Engineer: A binder for this site must cover exposed hydrophobic side chains, satisfy backbone hydrogen bonds along a strand, and accommodate the charges nearby. The target is a DNA/RNA non-specific endonuclease from Alphaproteobacteria, possibly a single domain of it.

Target sequence: MAPQHERFNQSSRKGLWGELENLVFDQADLKDLKLSVVGGPVFGTEDIEYRDALIPRSFWKMIAYLGKDDRLRCAAFILSQEKLLNDLESLDLDPFRIYQVSLAELARKTELNFDLLSGADIISRPELVTRPVGPESLVDTTKAVTEIRSERDIRL

The starting minibinder, 86 residues long: SEEDKELKEYLKILKIIFPKYKFIVIDSKDYSEEELEEIKKKVKYYYEKNKKEKKLVVVVSNKKLYKELTHIFGDIIFAFVEPLEN

This is the structural model for those sequences.
Amino acid sequence: MAPQHERFNQSSRKGLWGELENLVFDQADLKDLKLSVVGGPVFGTEDIEYRDALIPRSFWKMIAYLGKDDRLRCAAFILSQEKLLNDLESLDLDPFRIYQVSLAELARKTELNFDLLSGADIISRPELVTRPVGPESLVDTTKAVTEIRSERDIRL
Amino acid sequence: SEEDKELKEYLKILKIIFPKYKFIVIDSKDYSEEELEEIKKKVKYYYEKNKKEKKLVVVVSNKKLYKELTHIFGDIIFAFVEPLEN
């Protein structure tokens, strides 16, 4: 296992990745609702052919939750590890980027079919958003792929 | 309940998203460290059995266990489905 470079990779983005489903739970209007999370690796996006290692990988996560209006909502995200592998002996720091993505973009990246959930995709259906971006967010909410630097950039 | 009905429909949707995948359910509400090690061995066994095709989805109903397993097994698709209230 390549280490996550514990001291230098205490990235707020890695921590945020692990907390995405908790943000859904913490919304007041979703207090009594159930959620599901599904995720896994994204093959091919970090397919940088290098000797004997495919060390950085992209991962995806889709959080599905039922709102009080009984409508299913999906929020999808991709975690990308920038490649710092010009020198494999110094895997000290792999910076992470998180993106919130439409289900169409997720389908393209994973080669899975999310068409049945398209009506629940909060990126494609902004009227479903109950937690807009926070103050001072620089996210362009018209885009299908947005970079998430902190909780304030996340739509739910 | 209506919440149970909607969750069951979501699980059916997961099977449509992952056609011809093997689904393994680990329904552990509480577990000791020894039981966690047995769960890890079970997940590793199914991963190795299916790694050529990589068509495995592991469904977990305990949030702590879900986070532990996803931390260990980066190449496996995991689904967390919150337990239904009765």

Analyst: Every structure and binding effect here is a model's prediction, and none is an experimental finding. At the start, the binder's third strand pairs with target Val37 and Gly39, while its first helix lies against target Val38, Leu112, Phe114 and Leu116.

Engineer: The first round makes the binder edits Lys54Arg and Ile77His. The loop lysine rests on target Phe43, and the strand isoleucine only grazes target Val38 through Pro41. Is this a gain-of-binding variant?

Analyst: Yes, it gains predicted binding, and both edits carry forward. Arg54 keeps target Phe43 and adds Leu54 and a salt bridge to Asp47. His77 settles against target Gly40, Pro41 and Trp60, where a flat ring may fit better than a branched chain. Either edit could be responsible.

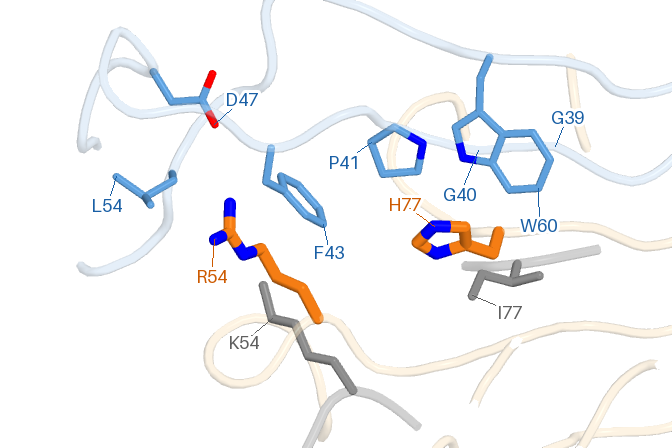
Ile77His and Lys54Arg near target Pro41, Phe43, Asp47 and Trp60, with old side chains gray, new ones orange and target residues blue. Only one of the repeated predictions is pictured each time, with dashes for its possible hydrogen bonds; some don't hold up in repeat predictions, and the text doesn't count them.

Engineer: Next come Gly74Leu, Val81Leu and Glu82Lys. The glycine skims target Phe59, the valine skims target Leu35, and the glutamate pairs with that leucine's backbone. Would swapping improve our hit?

Analyst: Yes, a predicted improvement, so all three join the best design so far. Leu74 covers target His5 and Phe59, while Leu81 makes little contact. Lys82 keeps the pairing, lies on target Phe25 and hydrogen-bonds to the backbone of target Lys31 and Leu33. Added burial and hydrogen bonding plausibly help, though the credit cannot be divided.

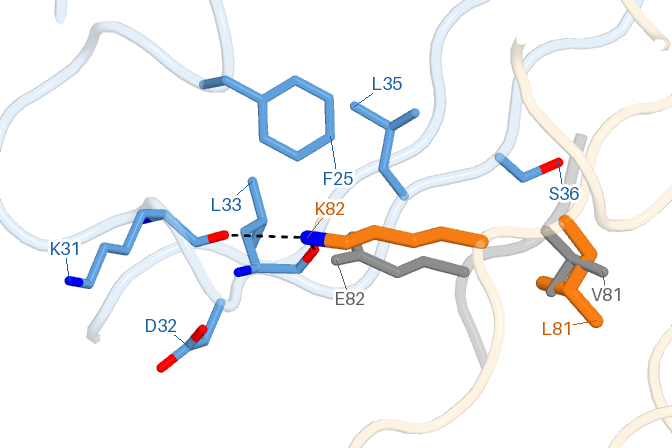
Glu82Lys and Val81Leu near target Phe25, Lys31, Leu33 and Leu35.

Engineer: Do Ile17Leu, Leu74Pro and Phe80Glu gain or lose affinity? The original residues touch target Phe114, His5 and Phe59, and Val37, respectively.

Analyst: They lose a great deal of predicted affinity. Leu17 adds target Leu117, but Pro74 hardly engages, and Glu80 keeps only backbone bonds. Stripping hydrophobic cover from two places is a likely cause.

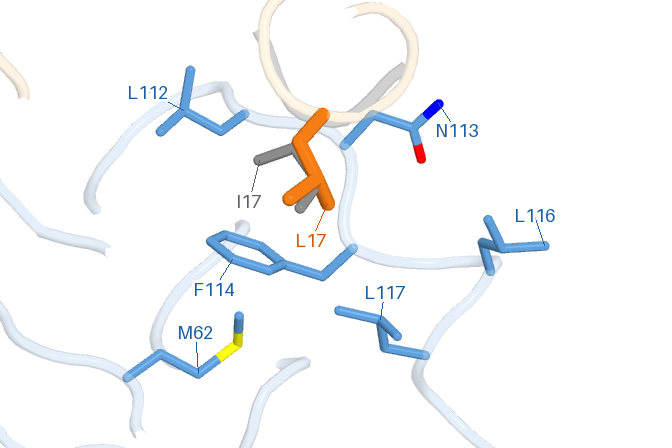
Ile17Leu near target Asn113, Phe114 and Leu117.

Engineer: Should Ile17Arg, Lys51Arg and Lys82Leu count as a gain? Ile17 sits on target Phe114, Lys51 bonds to target Asp52's backbone, and Lys82 reaches target Phe25, Lys31 and Leu33.

Analyst: No, predicted binding falls sharply, and no reliable bound arrangement emerges. A charge at position 17 may disrupt hydrophobic packing, but there are no contacts to confirm that.

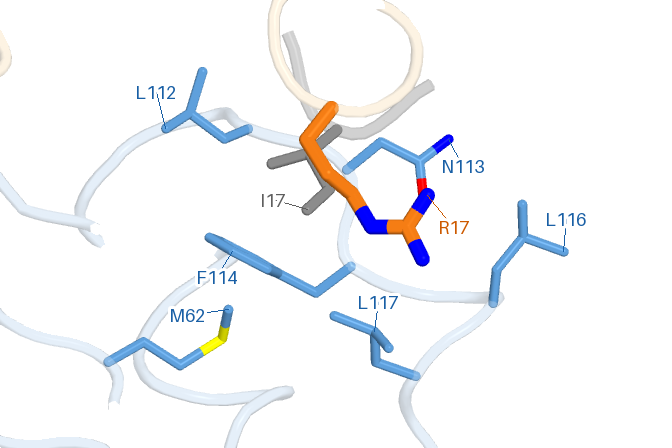
Ile17Arg near target Leu112, Phe114 and Leu117.

Engineer: Would Tyr21Arg, Asp75Glu and Leu81Asp improve our hit? Tyr21 touches target Leu112, Asp75 meets target Phe43 and Leu54's backbone, and Leu81 brushes target Leu35 and Ser36.

Analyst: No, a large predicted setback. Asp81 hydrogen-bonds to target Ser36, but Arg21 and Glu75 scarcely reach the target. Replacing two largely hydrophobic residues with charges may cost more than that bond returns.

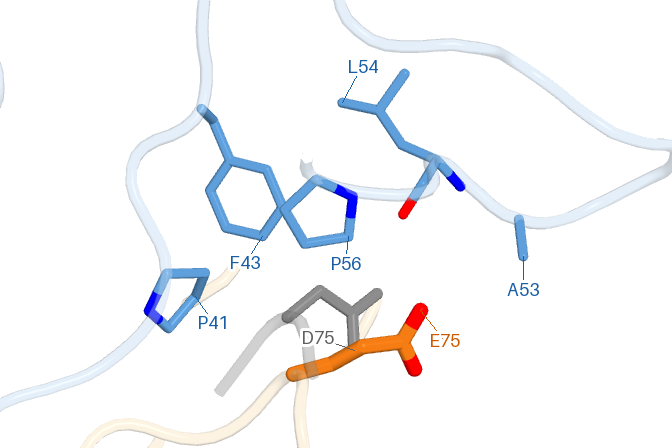
Asp75Glu near target Phe43, Leu54 and Pro56.

Engineer: What happens to affinity with Ile13Arg, Ile17Arg and Phe18Arg? Together the originals cover target Val38, Trp60, Leu112, Phe114 and Leu116.

Analyst: Computed affinity drops steeply, and the binder cannot be placed with confidence. Three clustered positive charges probably suit this oily surface poorly, since burying them means shedding water without compensation.

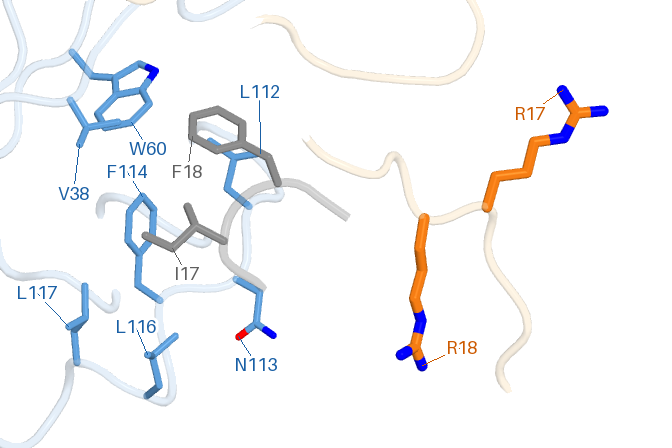
Phe18Arg and Ile17Arg, laid onto the earlier design's pose, near target Val38, Trp60, Leu112 and Phe114.

Engineer: Is Ile13Leu with Phe18Met a gain-of-binding variant? Ile13 touches target Leu116, and Phe18 spans target Val38, Trp60 and Leu112.

Analyst: No, it loses predicted binding. Leu13 shifts to target Leu117, and Met18 retains only target Leu112. A flexible chain seems unable to replace the broad ring, although Leu13 may contribute to the loss.

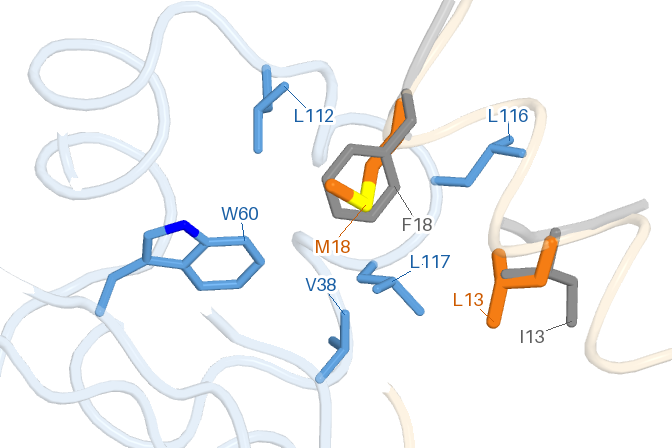
Phe18Met and Ile13Leu near target Val38, Trp60, Leu112 and Leu117.

Engineer: Would swapping in Leu74Met, His77Trp and Phe80Tyr help? Leu74 covers target His5 and Phe59, His77 meets target Gly40, Pro41 and Trp60, and Phe80 lies on target Val37.

Analyst: No, a large setback is predicted. Met74 loses target His5, Trp77 adds target Leu112, and Tyr80 keeps the same partners. The contacts do not explain so large a drop, though tryptophan may crowd its site.

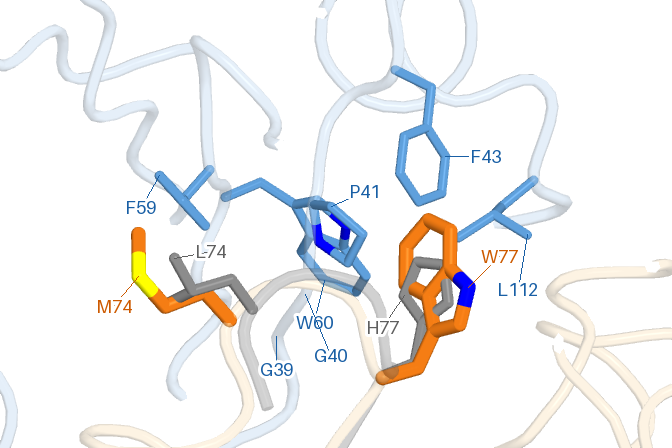
His77Trp and Leu74Met near target Pro41, Phe59, Trp60 and Leu112.

Engineer: Does Leu74Met with Ile76Val gain or lose affinity? Leu74 has those same partners, while Ile76 only skirts target Gly39 through Pro41.

Analyst: Neither; predicted affinity is conserved, and the best design so far stays. Met74 touches target Phe59 alone, and Val76 remains peripheral. This suggests that methionine was not the previous round's main problem.

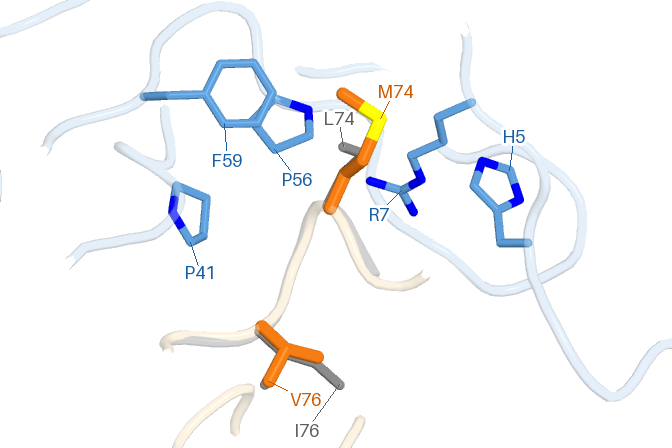
Leu74Met and Ile76Val near target His5, Pro41 and Phe59.

Engineer: Are Tyr10Leu and His71Tyr a gain? Tyr10 hydrogen-bonds to target Ser36, and His71 hovers near target His5, Asn9 and Lys14.

Analyst: No, the modelled effect is neutral. Leu10 moves onto target Lys34 and Leu35, and Tyr71 meets target Asn9. New packing may offset the lost hydrogen bond and binder Glu6's lost salt bridge to target Lys34.

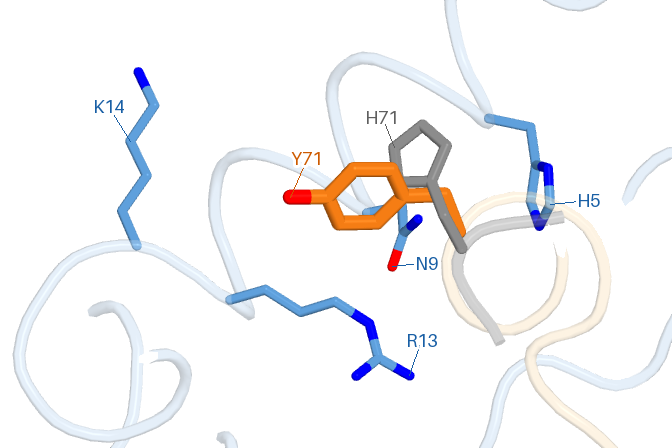
His71Tyr near target His5, Asn9 and Lys14.

Engineer: Would Tyr66Leu and Phe78Leu improve our hit? Tyr66, in the third helix, leans on target Val37, and Phe78 pairs with target Gly39's backbone.

Analyst: No, a severe predicted setback. Leu78 keeps the pairing, but Leu66 finds no stable partner, and binder Lys67 releases target Gly18 and Glu21. One or both rings may hold that helix in position.

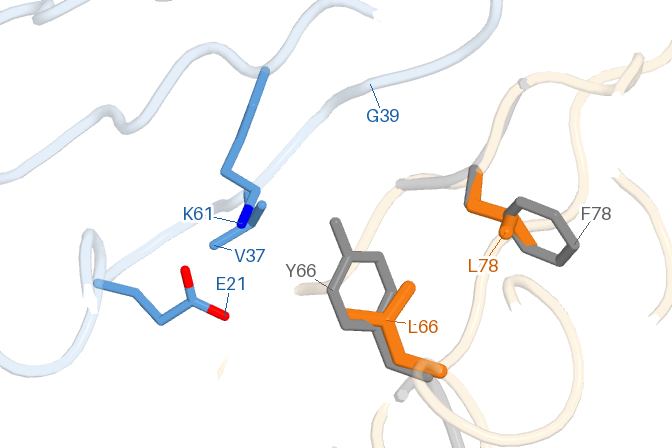
Phe78Leu and Tyr66Leu near target Glu21, Val37 and Gly39.

Engineer: How does affinity respond to Leu14Met and Phe78Tyr? Leu14 touches target Val38, and Phe78 has that bond to target Gly39.

Analyst: Predicted affinity falls. Both contacts survive, and Tyr78 also presses against target Gly39. Contacts with target Asp52 and His5 disappear elsewhere, but the cause is unclear.

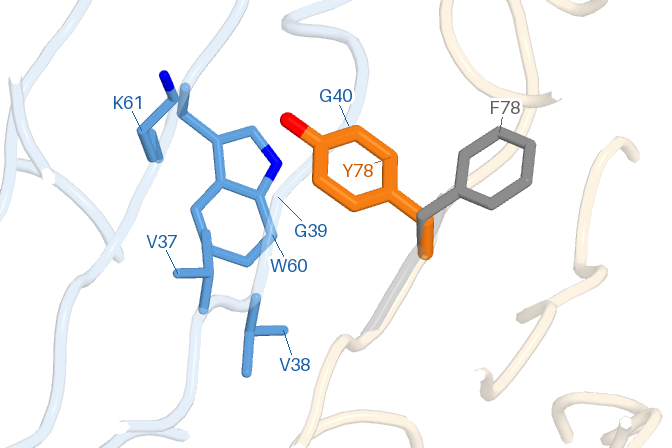
Phe78Tyr near target Val37, Gly39 and Lys61.

Engineer: Should Tyr10Glu, Phe18Tyr and Phe80Trp be considered a gain? Tyr10 bonds to target Ser36, Phe18 covers target Val38, Trp60 and Leu112, and Phe80 covers target Val37.

Analyst: No, they lose computed binding. Glu10 gives up the hydrogen bond, Tyr18 keeps the same partners, and Trp80 adds target Phe25 and Leu35. A buried hydroxyl, extra bulk or the new charge could each be responsible.

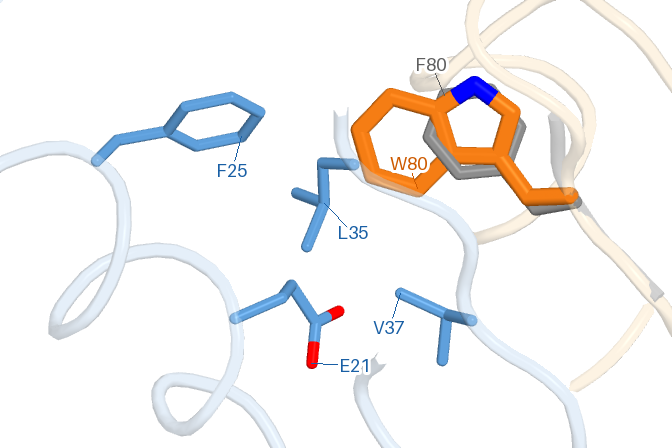
Phe80Trp near target Phe25, Leu35 and Val37.

Engineer: Would Asp75Glu and Lys82Phe be an improvement? Asp75 contacts target Phe43 and Leu54, while Lys82 lies on target Phe25 and bonds to the backbone of target Lys31, Leu33 and Leu35.

Analyst: No, the prediction is a lateral change. Glu75 largely disengages. Phe82 keeps the pairing with target Leu35 and rests on target Phe25 and Leu33, perhaps replacing hydrogen bonds with hydrophobic burial.

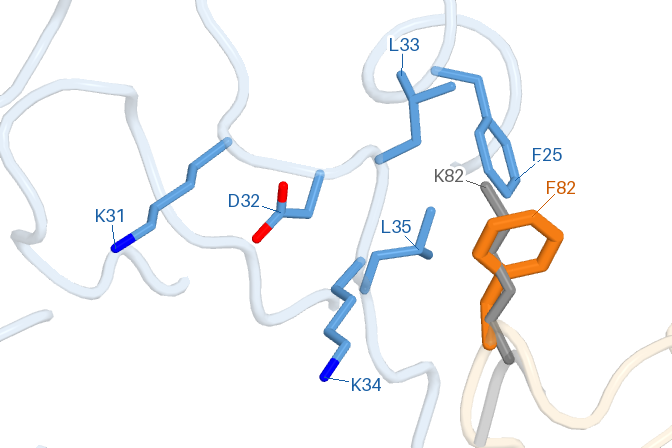
Lys82Phe near target Phe25, Leu33 and Leu35.

Engineer: Do His71Val and Asp75Arg gain or lose affinity? His71 is only loosely near target Asn9, and Asp75 meets target Phe43 and Leu54.

Analyst: Neither; modelled affinity holds. Val71 has no lasting contact, while Arg75 adds target Pro56 and a salt bridge to Asp47. Binder Lys51 and Arg54 each lose a contact, which may cancel the benefit.

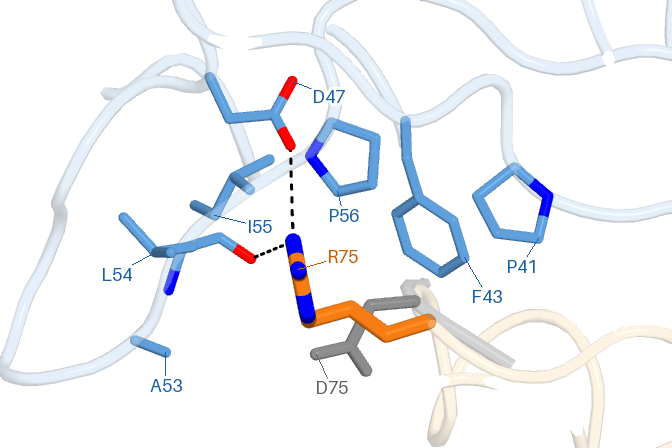
Asp75Arg near target Phe43, Asp47, Leu54 and Pro56.

Engineer: Do Tyr10Arg, Phe80Tyr and Lys82Gln make a gain-of-binding variant? The originals engage target Ser36, Val37, and Phe25 with the nearby loop, respectively.

Analyst: No, predicted binding is neutral. Arg10 still bonds to target Ser36, Tyr80 covers target Val37, and Gln82 pairs with target Leu35. Preserving those contacts may suffice. Tolerance of Tyr80 here also points toward Trp77 in the earlier setback.

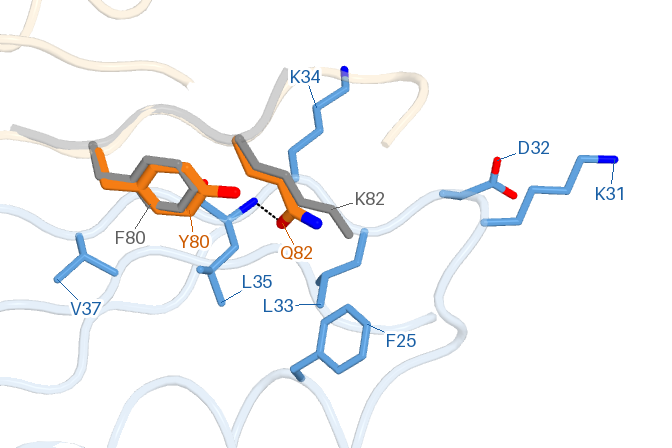
Lys82Gln and Phe80Tyr near target Phe25, Leu35 and Val37.

Engineer: Would Arg54Leu and His77Ser improve our hit? Arg54 lies across target Phe43 and Leu54, and His77 against target Gly40, Pro41 and Trp60.

Analyst: No, a major predicted setback. The binder's new leucine holds no steady contact, and Ser77 hardly reaches the target. Both are probably too short, though their effects are not separated.

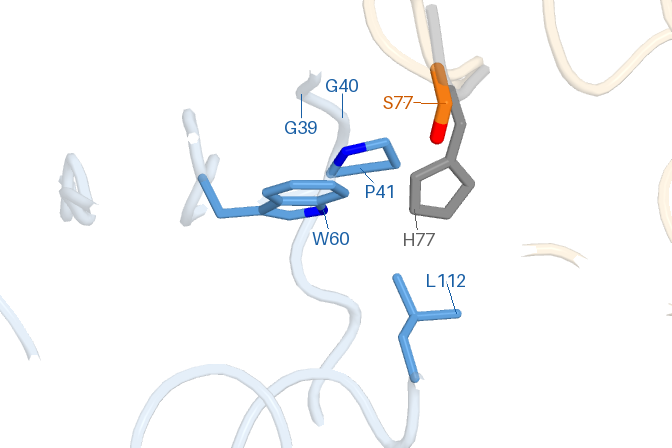
His77Ser near target Gly40, Pro41 and Trp60.

Engineer: Is affinity gained or lost with Tyr47Trp, Lys67Arg and Leu74Phe? Tyr47 bonds to target Asp52's backbone, Lys67 engages target Gly18 and Glu21, and Leu74 covers target His5 and Phe59.

Analyst: Neither; expected affinity is about the same. Trp47 rests on target Asp52 and Ala53, Arg67 moves its salt bridge to target Glu19, and Phe74 keeps target Phe59. These look like roughly even exchanges.

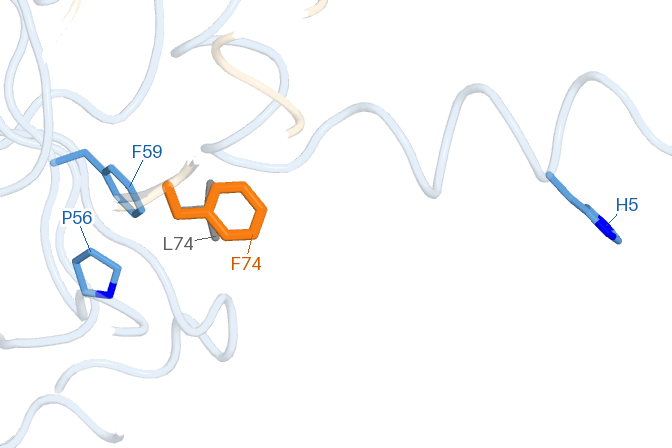
Leu74Phe near target His5, Pro56 and Phe59.

Engineer: Which design comes out best overall?

Analyst: The one carrying Lys54Arg, Gly74Leu, Ile77His, Val81Leu and Glu82Lys. It is predicted to bind better than the start, with a confidently modelled interface.

Its sequence: SEEDKELKEYLKILKIIFPKYKFIVIDSKDYSEEELEEIKKKVKYYYEKNKKERKLVVVVSNKKLYKELTHIFLDIHFAFLKPLEN

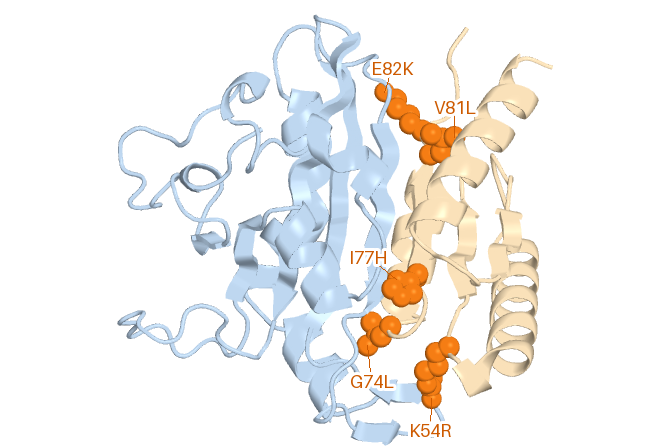
The whole final complex, with the target pale blue, the binder pale orange and side chains that differ from the start as orange spheres.

Engineer: What does this target want from a binder?

Analyst: The predictions favor backbone pairing from binder positions 78, 80 and 82 to target Gly39, Val37 and Leu35, flanked by hydrophobic cover. On the binder, that means aliphatic residues at 13, 14 and 17, phenylalanine at 18 and 78, tyrosine at 21 and 66, and phenylalanine or tyrosine at 80. They also favor histidine at 77 against target Trp60, arginine at 54 over target Phe43, and leucine, methionine or phenylalanine at 74 against target Phe59. Binder positions 10, 71, 75 and 82 accept varied chemistry.

Because the edits come in groups, each preference is an inference. The predictions disfavor charges facing the hydrophobic patches, shrinking the aromatic residues, proline at 74, and a much smaller or larger side chain at 77.